Shaping a nanobody against an SCP2 domain

The starting design is a nanobody that lays one framework face and its third binding loop, CDR3, against an SCP2 domain-containing protein from Alphaproteobacteria.

Target: MTVDQIEAQMKANVLNFVGLGALVKFELGGGSTLFIDGRTTPPTISREGGTPDTTLTISPENLAKLADGKLAPTLAFMTGKLKVSGSMGIALKLANMLED

Starting nanobody: EVQLVESGGGVVQPGGSLRLSCAASGFTYKIVLESWVRQAPGKGPEWVSSILVEEDEILYADSVKGRFTISRDNSKNTLYLQMNSLRPEDTALYYCARDVEDESGRYKTYSSQGTLVTVSS

The binder's V37, P45, W47, L59 and Y95 cover a hydrophobic patch that includes target F77, M78, M88 and L92. In CDR3, D99, R106, Y107 and T109 meet the stretch from target D68 to T74. All structures and binding effects here are computed, not measured. Each variant changes the baseline, meaning the best binder so far.

What happens with D99->K, Y107->Q, K108->N and T109->R together? Predicted affinity decreases sharply, and no reliable pose emerges. D99 originally hydrogen bonds to target T74, Y107 lies along target G69 to A72, and T109 bonds to target E99. Disturbing any of these could be responsible.

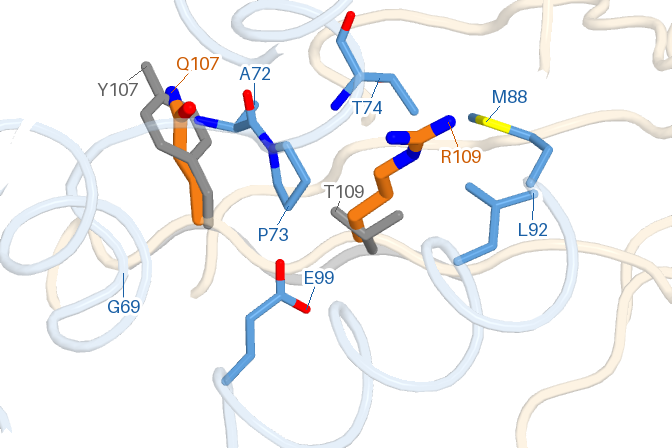
Y107->Q and T109->R overlaid on the earlier pose near target G69, P73 and E99, with old side chains gray, new ones orange and target residues blue. Dashes in these pictures mark polar contacts in a single prediction; the description keeps to bonds found in a majority of the models.

How about G105->K, R106->Y, Y107->F and Y110->T? This set is expected to hurt badly, and the binder cannot be placed with confidence. Phenylalanine keeps a ring at 107, but tyrosine cannot reproduce R106's salt bridge to target D68, one possible cause.

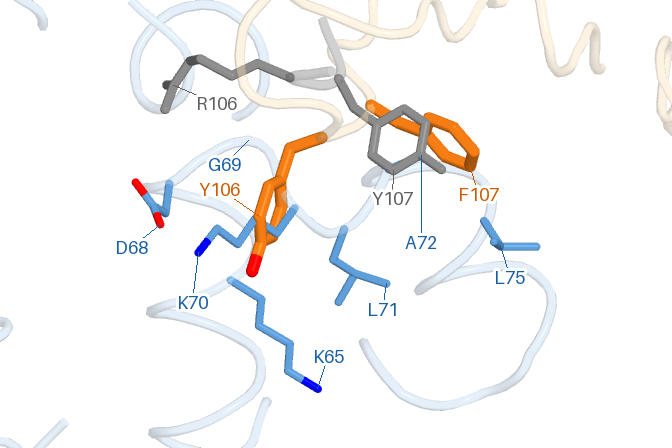
Y107->F and R106->Y overlaid on the earlier pose beside target D68 to A72.

What does R106->S do alone? It is predicted to weaken binding greatly, leaving no dependable pose. Arginine pairs with target D68, hydrogen bonds to its backbone and rests against target G69. Serine probably lacks the reach and charge this site needs.

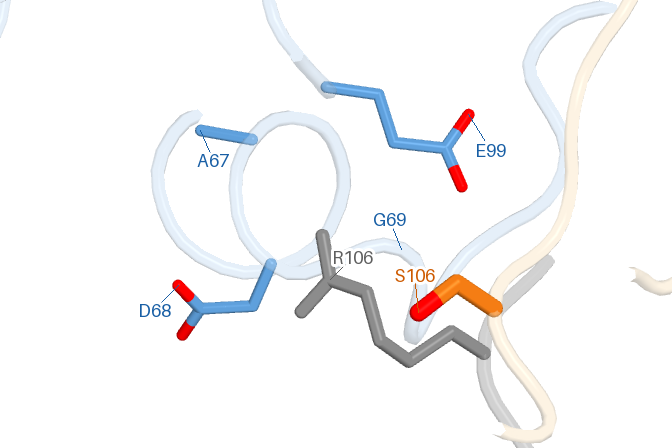
R106->S near target D68, G69 and E99.

How do S35->G, S50->N, D99->E and R106->N fare? Predicted affinity falls steeply, and the pose is again uncertain. The two serines only graze the target. Losing the arginine may be enough, though a longer acid at 99 could also upset the bond to target T74.

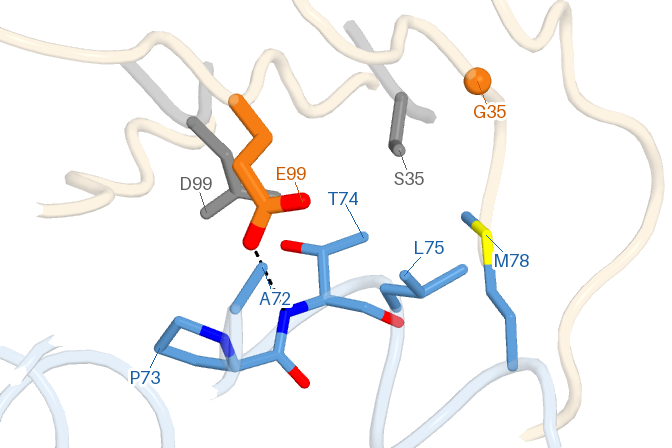
D99->E and S35->G near target A72, T74 and M78.

What about L33->S? Predicted affinity increases, and this becomes the baseline. Leucine touches target T74 and L75, while serine keeps only the latter. The binder's D99 gains a hydrogen bond to the backbone of target L75, and R106 gains a salt bridge to target D100. A small polar neighbor may let D99 settle more closely.

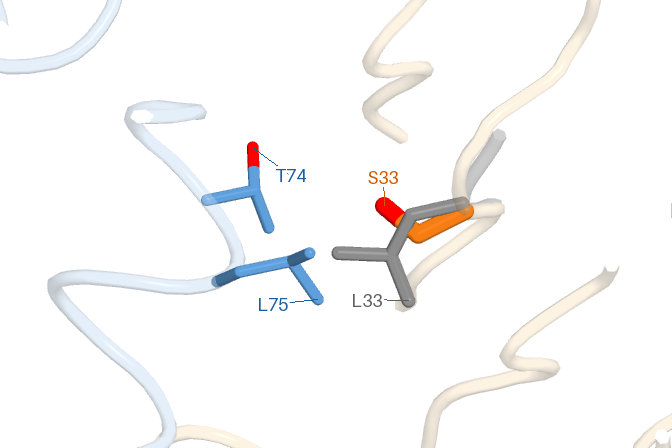
L33->S beside target T74 and L75.

What follows from L59->Y, T109->W and Y110->H? Together they are predicted to weaken binding substantially. Tryptophan keeps the contact with target P73 and reaches target L92 and N96, but the binder's Y95 loses target G89 and L92. The bulky ring may gain its contacts at the framework's expense.

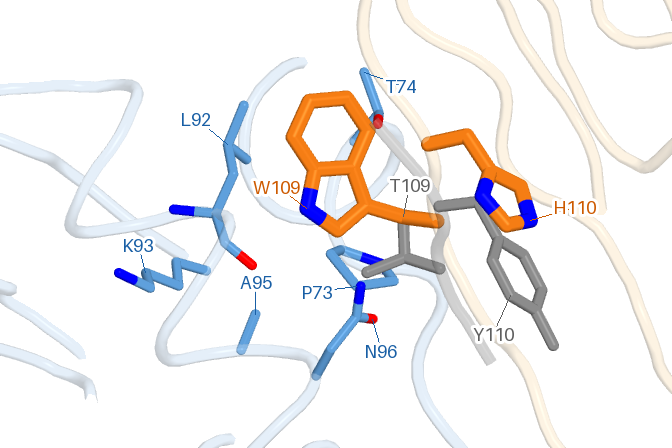
T109->W and Y110->H near target P73, L92 and N96.

And L59->Y by itself? This is expected to hurt, though less severely. Leucine sits against target M78, which tyrosine only brushes, and the binder's Y95 loses target M88. An aliphatic side chain seems to fit here better than a ring.

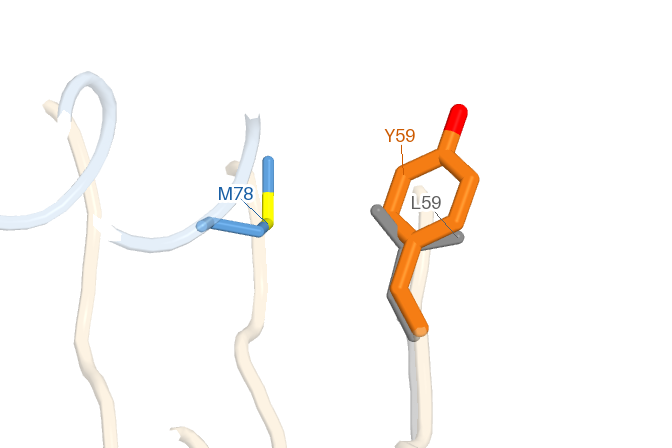
L59->Y beside target M78.

How do K30->E, S33->L, L52->P and S104->G compare? Predicted affinity drops far below the baseline. Position 33 loses target L75, position 52 loses target M78, and framework packing on target M88 and L92 thins. Restoring leucine undoes the earlier gain and proline may distort its strand, but their effects cannot be separated.

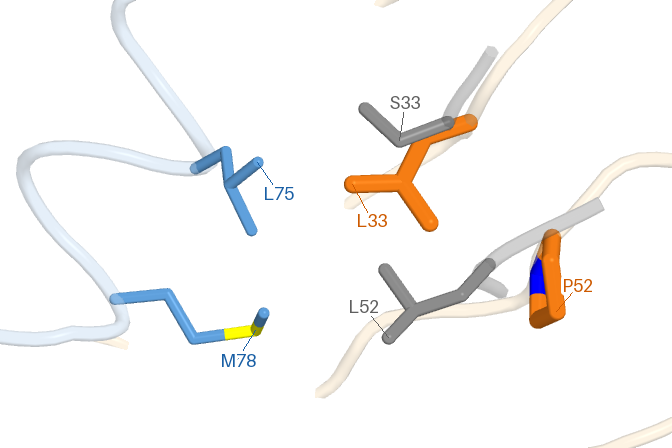
S33->L and L52->P near target L75 and M78.

What does the charge reversal E57->K do? Predicted affinity is essentially unchanged, so the baseline stays. Neither side chain holds a contact with the target. Elsewhere, T109 gains hydrogen bonds to target E99 while salt bridges to target E99 and D100 disappear, perhaps an even trade.

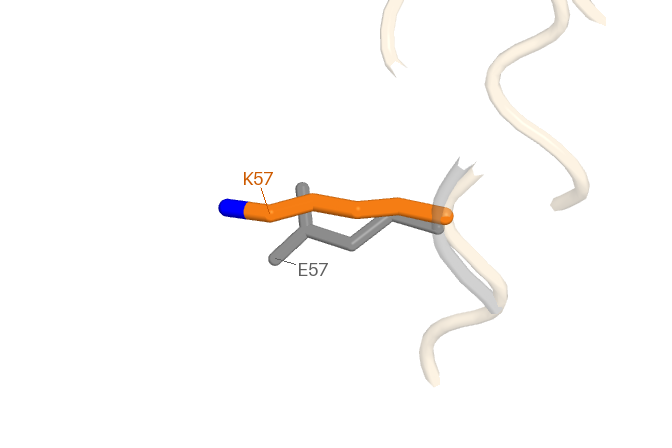
E57->K, with no target residue close enough to draw.

What about S33->V? Predicted affinity decreases. Valine only skims target T74 and L75, D99 loses its bond to the backbone of target L75, and salt bridges to target E99 and D100 go too. A branched, nonpolar neighbor may interfere with the seating of CDR3.

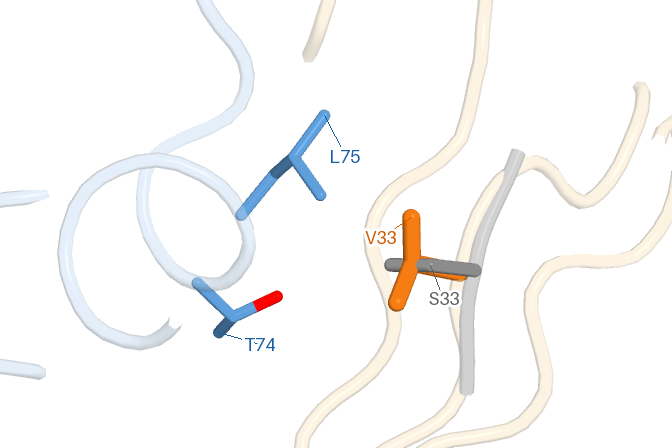
S33->V beside target T74 and L75.

What comes of S35->K, S50->T, D99->I and T109->K? They are expected to hurt severely, and no trustworthy pose remains. Isoleucine cannot make aspartate's side-chain hydrogen bonds to target T74 and L75, and the lysines may crowd the area around target P73 and T74.

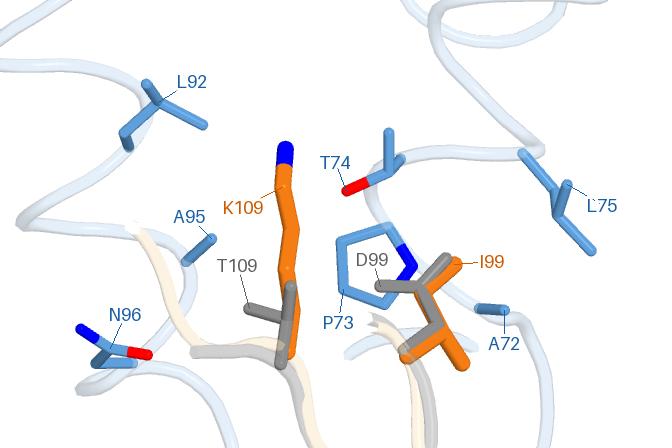
D99->I and T109->K overlaid on the earlier pose near target P73, T74 and L75.

How does L52->N fare alone? It is predicted to weaken binding greatly. Leucine leans on target M78, whereas the similarly sized but polar asparagine finds no lasting contact. Packing on target L75 and M88 also diminishes, suggesting that this hydrophobic residue helps seat the wider interface.

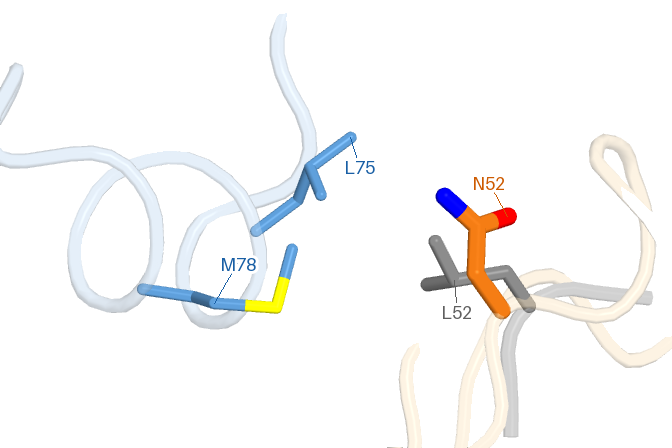
L52->N near target L75 and M78.

What happens with Y29->D, E101->K and T109->V? Predicted affinity increases, and all three join S33 in the baseline. Positions 29 and 101 have no stable target contact before or after. Valine keeps threonine's packing on target P73, and its backbone bonds to target N96. Replacing a hydroxyl with a methyl plausibly suits the proline's nonpolar ring, but this variant does not isolate that effect.

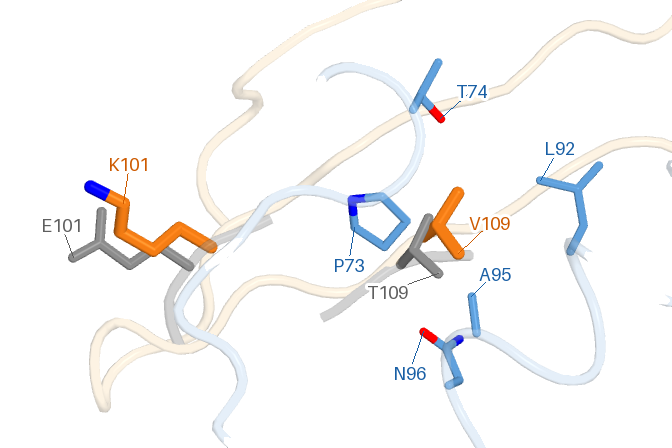
T109->V and E101->K, with target P73, L92 and N96.

How about S35->N, S50->G, L52->K and Y107->G? A large decrease in predicted affinity follows. N35 gains a hydrogen bond to target T74 and K52 touches target L75, but glycine gives up tyrosine's contacts along target G69 to A72, and R106 loses its bonds to target D68. The gains apparently cannot repay those losses.

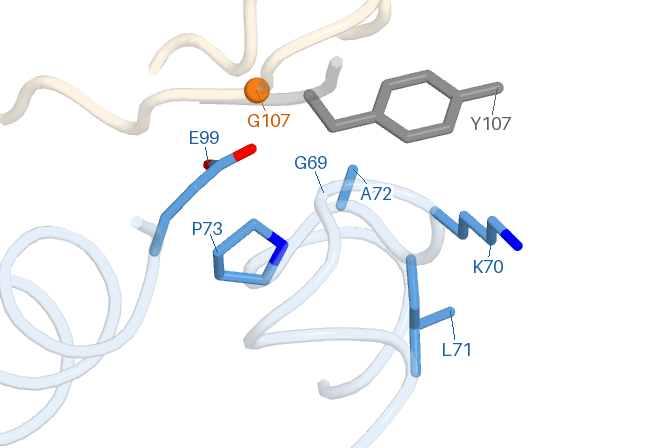
Y107->G near target G69 to A72 and E99.

What do S33->D, V53->I, E57->K and S104->N bring? They are predicted to strengthen binding, and all four are carried forward. Aspartate touches target L75 as serine does, while the other three make no persistent contact. Target L92 now meets the binder's V109 instead of S111. These small shifts do not clearly explain the gain.

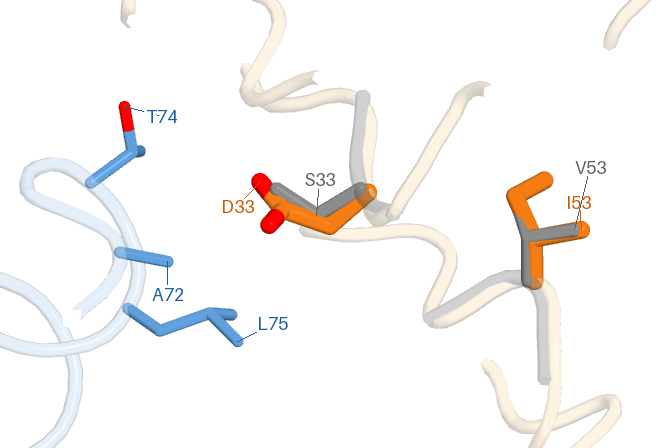
S33->D and V53->I, with target A72, T74 and L75.

What is the effect of Y107->F alone? Predicted affinity holds about level, and the baseline keeps tyrosine. Phenylalanine preserves the backbone hydrogen bond with target G69 and the packing along target K70, L71 and A72, so the hydroxyl appears dispensable.

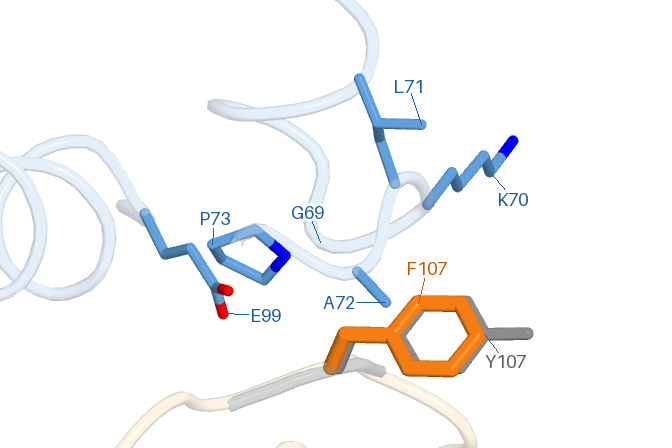
Y107->F beside target G69, K70, L71 and A72.

What if V109->T restores the starting residue? Predicted affinity decreases sharply. Threonine retains target P73 and the backbone bond to target N96, but loses target L92. Because the two side chains are nearly the same shape, this single change points to the value of a nonpolar surface here.

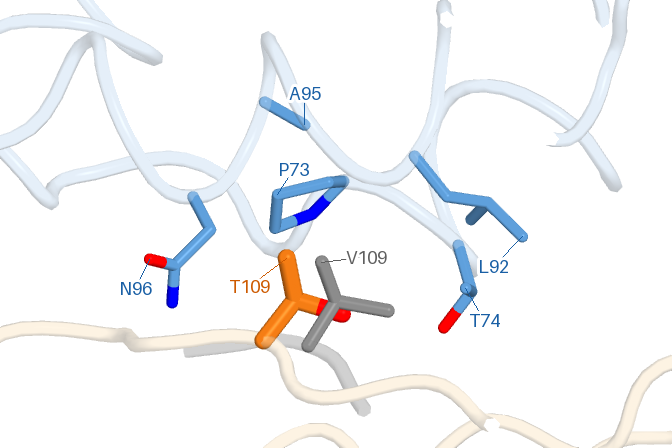
V109->T near target P73, L92 and N96.

How do V32->I, D33->A and D99->E fare? This variant is expected to hurt considerably. Glutamate still bonds to target T74 but misses the backbone of target L75, a residue that A33 and I32 scarcely reach. The binder's V37 also loses target F77. Either the longer acid or the loss of polarity at 33 could contribute.

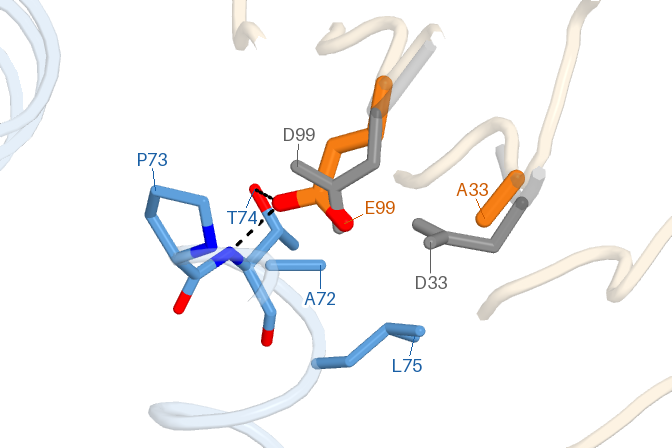
D99->E and D33->A beside target A72 to L75.

What about D33->S, S50->T, L52->N and D99->K? These are predicted to weaken binding greatly, with no convincing pose. The set repeats the unfavorable asparagine at 52 and puts a positive amine where aspartate accepts hydrogen bonds from target T74 and L75. Both are plausible causes.

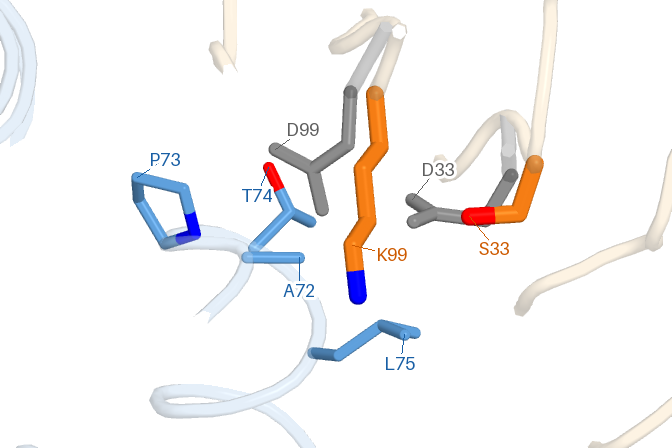
D99->K and D33->S overlaid on the earlier pose beside target A72 to L75.

The best design overall carries Y29->D, L33->D, V53->I, E57->K, E101->K, S104->N and T109->V. Its modelled interface is confident, and its predicted affinity is far above that of the start.

Final nanobody: EVQLVESGGGVVQPGGSLRLSCAASGFTDKIVDESWVRQAPGKGPEWVSSILIEEDKILYADSVKGRFTISRDNSKNTLYLQMNSLRPEDTALYYCARDVKDENGRYKVYSSQGTLVTVSS

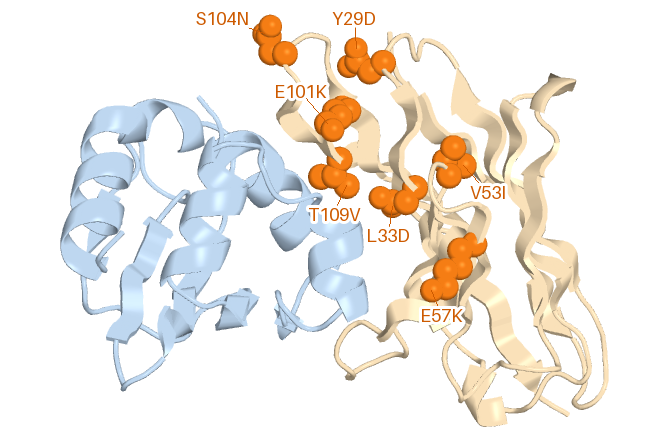
The final complex, with the target pale blue, the binder pale orange and side chains that differ from the start as orange spheres.

Against this target, the predictions favor a CDR3 with arginine at 106 to pair with target D68, E99 and D100, a tyrosine or phenylalanine ring at 107 along target K70 to A72, and a compact nonpolar valine at 109 against target P73 and L92. They also favor keeping aspartate at 99 to bond with target T74 and L75, although it is never changed alone. Beside it, position 33 does best with a small polar residue, serine or aspartate.

On the neighboring face, the favored designs keep leucines at 52 and 59 near target M78, with the untested V37, P45 and W47 covering target F77. The predictions argue against shortening R106, or placing a polar residue at 52 or 109, tyrosine at 59, or leucine or valine at 33. Extra local contacts are no assurance of higher predicted affinity when the rest of the interface loosens.